# A nanobody against a Microvirga dehydrogenase

A tryptophan sits on a strand of the target, a dehydrogenase from Microvirga, within a site that also includes a proline-rich loop and several acidic side chains. The binder addressing this site is a nanobody (VHH). All structures and effects on binding here come from a prediction model, and are plausible estimates rather than measurements.

Target sequence: MSRFNAMQAEACYDQIEQDIIRAYVQLALTPDHADGSRTIRLAQFGAVEVRLSEAPLEDTPPTVPPFWVEIYSYESDSIVDSCGCFEFDEDELSAAVELVIEAQQGQLLH

Starting nanobody: QVQLQESGGGLVQPGGSLRLSCAASGFTISDYGMSWVRQAPGEGREWVSSISPRRGQTYYADSVKGRFTIARDNVKNTLYLLMDSLKSDDTAVYYCAKGAQGGYFFANYDYWGQGTQVTVSS

Numbering runs sequentially along each chain and follows no antibody scheme. The target's tryptophan, W68, initially meets binder residues Y59 in CDR2 and F105 and F106 in CDR3. The binder's framework reaches the target loop through W47 and Y60, while its R55 pairs with target D81 and E102. Each design is built from the best one so far, the incumbent, and compared with it.

## 1. Y59→V

Substituting Y59→V in CDR2 sharply decreases predicted affinity. The tyrosine lies against target V64, P65 and W68, whereas the valine design has no reliably placed complex. A short, branched side chain probably cannot span the surface between loop and tryptophan, hydrophobic though it is.

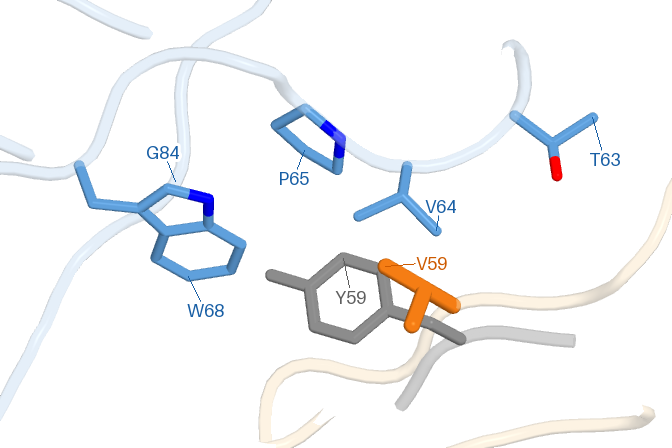
Y59→V, with the old side chain in gray, the new one in orange and target residues, including V64, P65 and W68, in blue. Throughout, dashed lines are the polar contacts of just the one model drawn; the discussion ignores those that don't recur across predictions.

## 2. R55→N, Y59→S, F105→Y and F106→Q

Together, R55→N and Y59→S in CDR2 and F105→Y and F106→Q in CDR3 are predicted to destabilize the complex greatly. The design gives up the charge that pairs with target D81 and E102, and makes the side chains around target W68 more polar. No dependable binding geometry emerges, and the loss cannot be assigned to any one substitution.

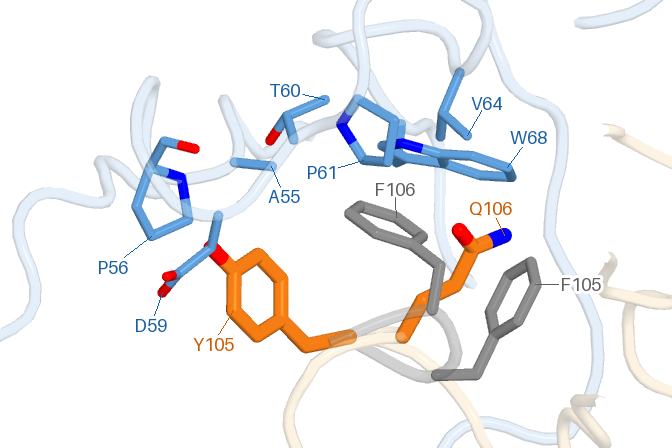
F106→Q and F105→Y, with the variant overlaid on the earlier pose, near target T60, P61, V64 and W68.

## 3. R55→S, Y59→I, Y104→G and F106→P

The design carrying R55→S, Y59→I, Y104→G and F106→P underperforms by a wide margin in silico. In the incumbent's CDR3, Y104 covers target S37, A55 and P56, and F106 covers T60, P61, V64 and W68. These rings disappear along with the Y59 ring and the R55 charge, leaving the binder's placement uncertain. Glycine and proline may also reshape CDR3.

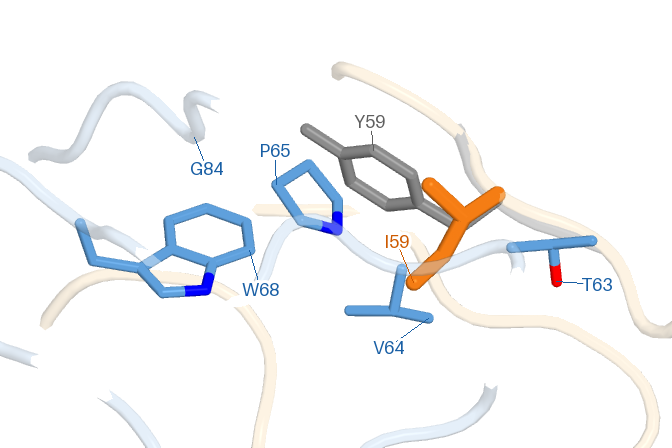
Y59→I beside target V64, P65 and W68, with the variant superimposed on the earlier pose.

## 4. Y59→N and A107→F

For Y59→N in CDR2 with A107→F in CDR3, the predicted effect is strongly negative. Asparagine offers a small polar amide to the largely nonpolar patch the tyrosine covered, and phenylalanine adds bulk where alanine rested on target D59. Either could be responsible, and there is no trustworthy pose to decide between them.

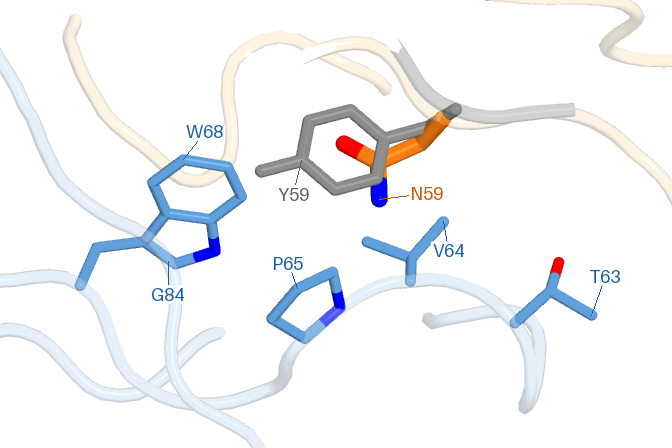
Y59→N with target T63, V64, P65 and W68.

## 5. R55→K and Y59→F

Predicted affinity decreases steeply with the CDR2 pair R55→K and Y59→F. Lysine keeps the charge but lacks the broad guanidinium group that bridges target D81 and E102. Phenylalanine keeps the ring but lacks the hydroxyl. The model settles on no convincing arrangement, which suggests that chemical similarity is insufficient at one or both positions.

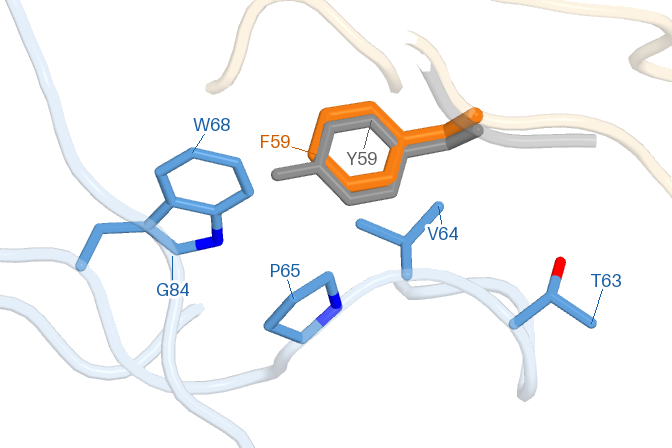
Y59→F alongside target V64, P65, W68 and G84.

## 6. S52→F and F106→K

Combining S52→F in CDR2 with F106→K in CDR3 is predicted to be highly deleterious. Binder S52 has no persistent target contact, while F106 nestles between the target loop and W68. The new complex is poorly defined. Burying a charge at 106 would plausibly be costly, although a ring at 52 could also crowd its neighbours. The starting design remains the incumbent.

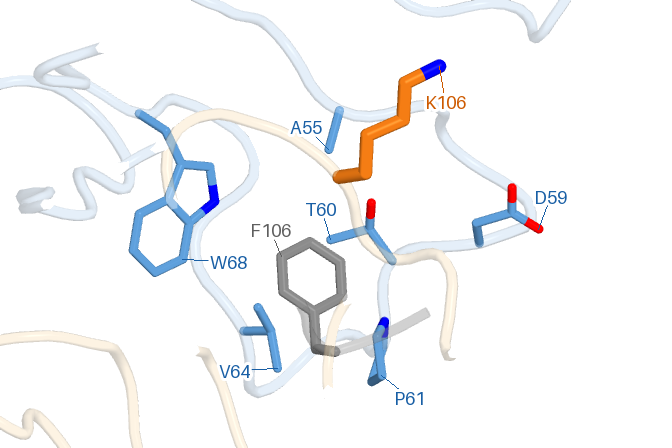
F106→K among target T60, P61, V64 and W68, with the variant placed on the earlier pose.

## 7. G102→N

With G102→N in CDR3, predicted affinity increases, and the design becomes the incumbent. Glycine has no lasting contact with the target, and asparagine only grazes target D77. So marginal a contact does not readily explain the gain.

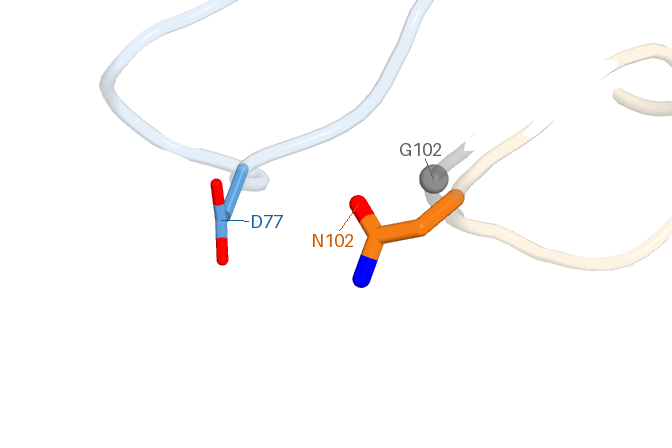
G102→N near target D77.

## 8. P53→E and N102→Y

The pairing of P53→E in CDR2 and N102→Y in CDR3 underperforms the incumbent in silico. Where proline brushes target D81 and S82, glutamate presses against D81 and hydrogen-bonds to S82. Position 102 loses its light touch on target D77, and binder Y104 gains contact with W68. The added contacts bring no net benefit, perhaps because a carboxylate now sits beside the acidic D81, or because N102 is gone.

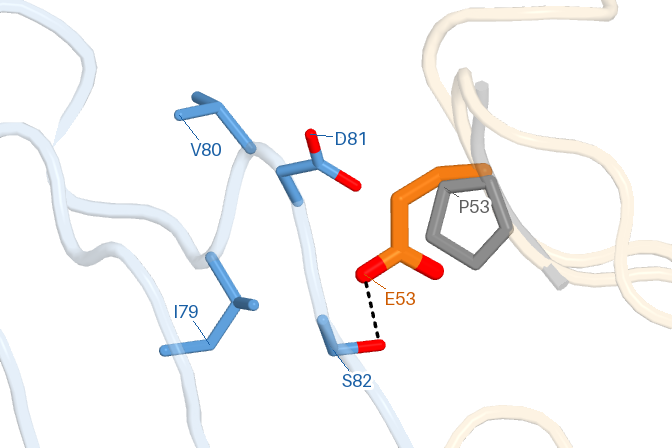
P53→E beside target I79, V80, D81 and S82.

## 9. R55→W

On its own, R55→W in CDR2 is predicted to destabilize the complex. In the incumbent, arginine lies against target D81 and L99 and forms salt bridges with D81 and E102. Tryptophan retains only the L99 contact. Nonpolar bulk apparently cannot make up for charge pairing in this acidic part of the site.

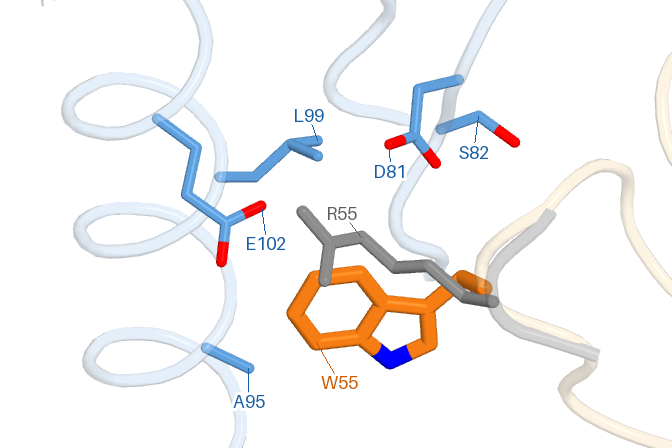
R55→W with target D81, L99 and E102.

## 10. N102→G and Y104→F

The CDR3 substitutions N102→G and Y104→F are predicted to be beneficial together, and both are carried forward. F104 keeps the tyrosine's contacts with target S37, A55 and P56 and extends to S53, E54 and W68. G102 skims target I79, while binder Q101 trades hydrogen bonds to the backbone of target S76 and D77 for a backbone-to-backbone bond with I79.

Because glycine returns at 102, this design differs from the start only by Y104→F, which isolates that substitution as favorable against the start. Without a hydroxyl to accommodate, the ring may settle more closely against the target.

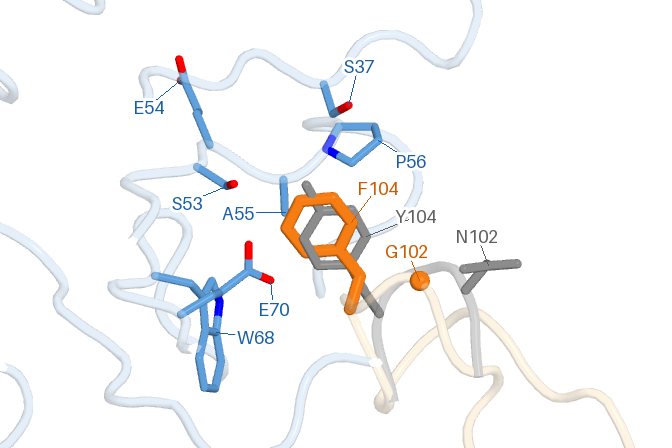
Y104→F and N102→G, with target S37, S53, E54, A55, P56 and W68.

## 11. F106→V

A large decrease in predicted affinity follows F106→V in CDR3. The incumbent's phenylalanine touches target A55, T60, P61, V64 and W68, but valine reaches only P61 and V64. The bond between binder Q101 and target I79 also disappears, as does the contact of F104 with target S37. Valine seems too small to fill the space between loop and tryptophan.

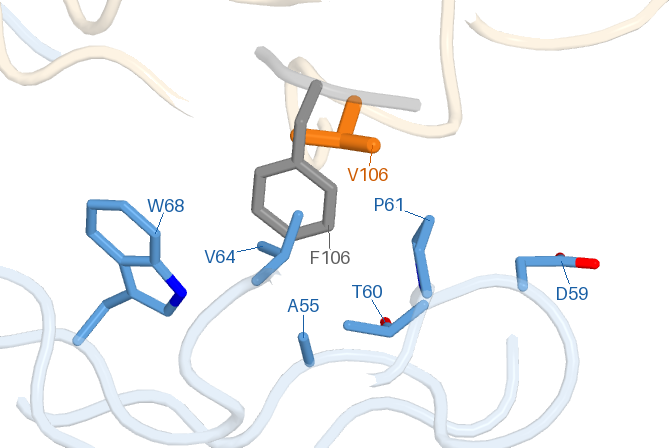
F106→V amid target A55, T60, P61, V64 and W68.

## 12. I29→V, R54→G, Q101→K and G102→N

The predicted effect of I29→V in CDR1, R54→G in CDR2, and Q101→K and G102→N in CDR3 is positive, making this the incumbent. Binder R54 hydrogen-bonds to the backbone of target V80, and G54 does so through its own backbone. Nearby, P53 gains contact with target D81, the R55 backbone bonds to D81, and Q57 bonds to the backbone of target G84.

K101 only brushes target S76, D77 and S78, giving up glutamine's firmer hold on S78 and its bond to I79. Neither V29 nor N102 steadily engages the target. Glycine may let CDR2 fit more closely along the target strand, but no design separates its effect from the others.

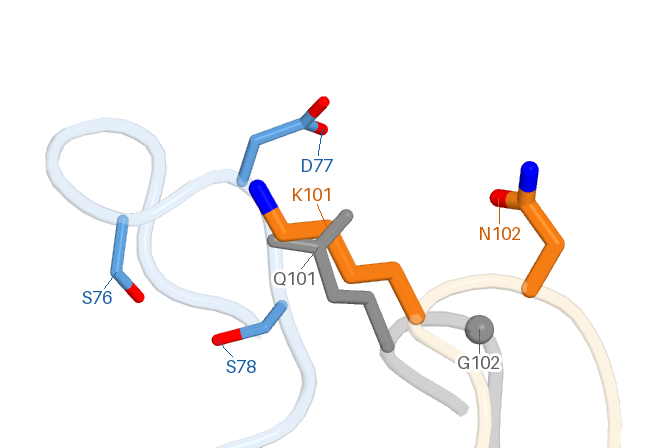
Q101→K and G102→N near target S76, D77 and S78.

## 13. Y59→P and F104→Y

Introducing Y59→P in CDR2 and F104→Y in CDR3 is predicted to destabilize the complex severely. Proline keeps target V64 but loses P65 and W68, and tyrosine at 104 withdraws from S53, E54 and W68. Binder P53 also loses its packing on target V80 and D81. New contacts from binder R55, Q57 and D62 do not compensate. Poorer coverage of W68 is a likely cause, and both substitutions contribute to it.

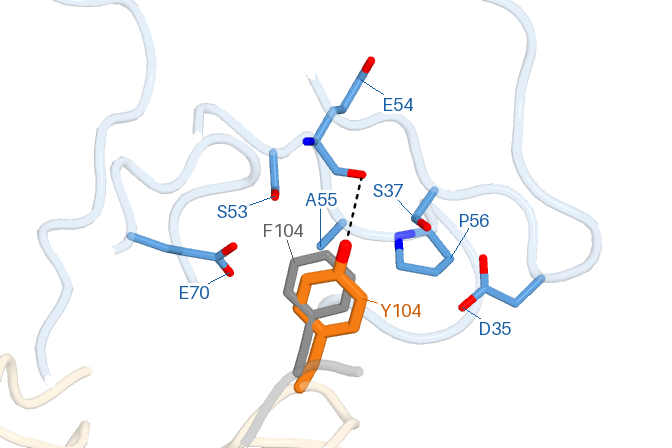
F104→Y with target S37, S53, E54, A55 and P56.

## 14. F105→S

In silico, F105→S in CDR3 greatly underperforms the incumbent. Phenylalanine leans on target W68, whereas serine has no stable partner. Binder F104 loses target S37 and S53, and P53 loses D81. K101 gains a salt bridge with target D77 and R55 gains packing on D81, without rescuing the design. The F105 ring may therefore help position its neighbours as well as cover the tryptophan.

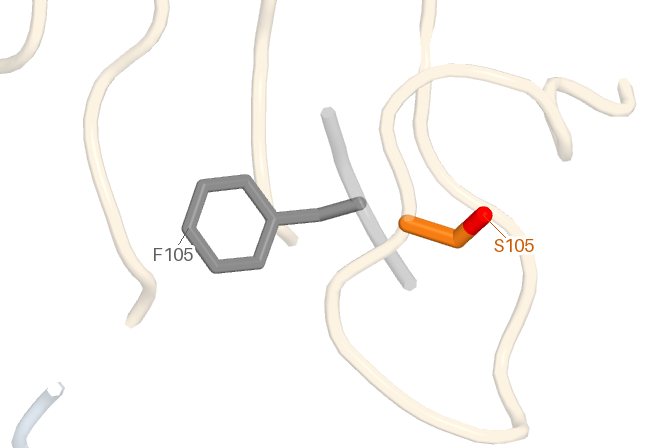
F105→S, with the old binder overlaid on the new pose and no target residue near enough to draw.

## 15. F106→M

The single CDR3 substitution F106→M has a strongly negative predicted effect. Methionine still reaches target V64 and W68 but misses A55, T60 and P61. Binder F104 shifts too, gaining target V64 and losing S37, S53 and E54. Taken with the valine result, this suggests that position 106 needs a broad, flat ring in addition to hydrophobicity.

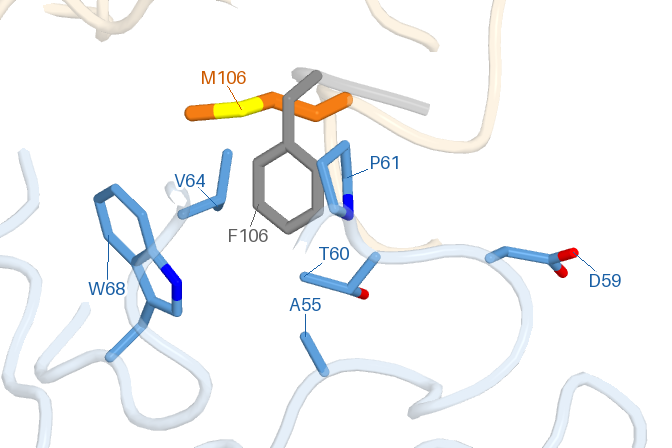
F106→M beside target A55, T60, P61, V64 and W68.

## 16. F105→D

Predicted affinity decreases greatly with F105→D in CDR3. Like serine, aspartate fails to maintain the contact with target W68. Binder S52 now touches that tryptophan, while F104 leaves target E54 and P56 for E70, and P53 loses target D81. Both small polar replacements thus disturb F104, consistent with a supporting role for the F105 ring.

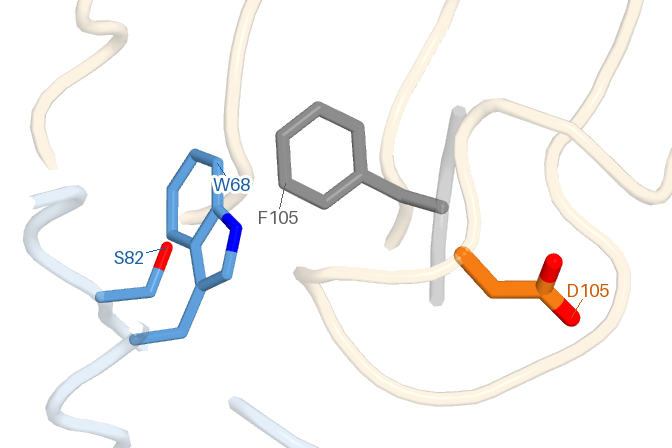
F105→D with target W68 and S82.

## 17. D31→E, Y32→N, Y59→W and F106→G

As a set, D31→E and Y32→N in CDR1, Y59→W in CDR2 and F106→G in CDR3 are predicted to be highly deleterious. E31 rests on target V80 and makes a backbone hydrogen bond to S78, N32 remains peripheral, and W59 preserves the tyrosine's contacts. G106, however, merely grazes target D59 and P61. Losing that ring is the likeliest cause, given the single substitutions at 106. New polar links from binder K101 to target D77 and from N108 to target D35 do not offset the loss.

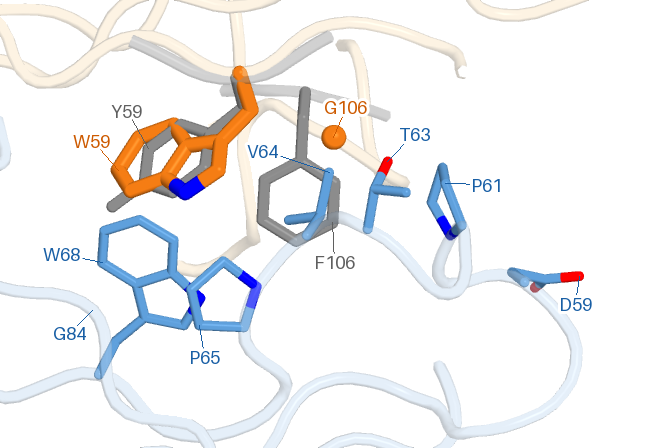
Y59→W and F106→G with target D59, P61, V64, P65 and W68.

## The resulting complex

Design 12 is the best of the series and far outperforms the start in silico, with a confidently modelled interface. It carries I29→V, R54→G, Q101→K, G102→N and Y104→F.

Final nanobody: QVQLQESGGGLVQPGGSLRLSCAASGFTVSDYGMSWVRQAPGEGREWVSSISPGRGQTYYADSVKGRFTIARDNVKNTLYLLMDSLKSDDTAVYYCAKGAKNGFFFANYDYWGQGTQVTVSS

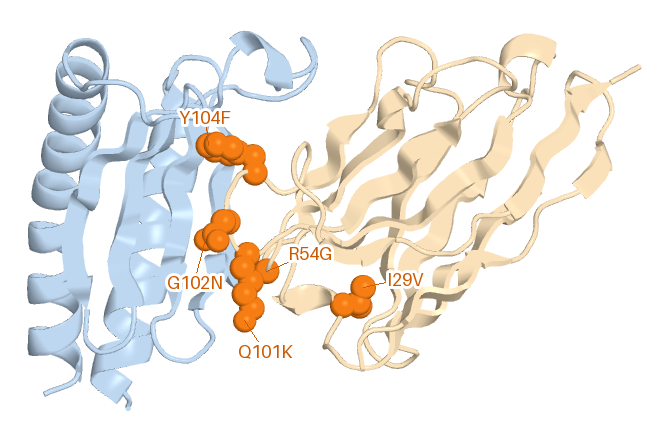
The whole final complex, with the target in pale blue, the binder in pale orange and side chains that differ from the start as orange spheres.

## What this target wants from a binder

The predictions favor a cluster of aromatic rings around target W68 and the adjoining loop. Binder F106 spans loop and tryptophan, F105 covers W68 and appears to support F104, and phenylalanine is preferred to tyrosine at 104. Tyrosine is the best-supported choice at 59, although other rings there appear only alongside further substitutions. Framework W47 and the Y60 backbone complete the contact with the loop.

On the acidic side, the predictions favor arginine at 55, paired with target D81 and E102. They also favor a design in which CDR2 follows the target strand closely, with P53 packing against it and G54, R55 and Q57 supplying hydrogen bonds.

The modelled results argue against small or polar residues at 59, 105 and 106, aliphatic stand-ins for F106, and loss of the charge at 55. More tentatively, they argue against an acid at 53. In these designs, extra polar contacts at the rim never repay the predicted cost of losing a central ring.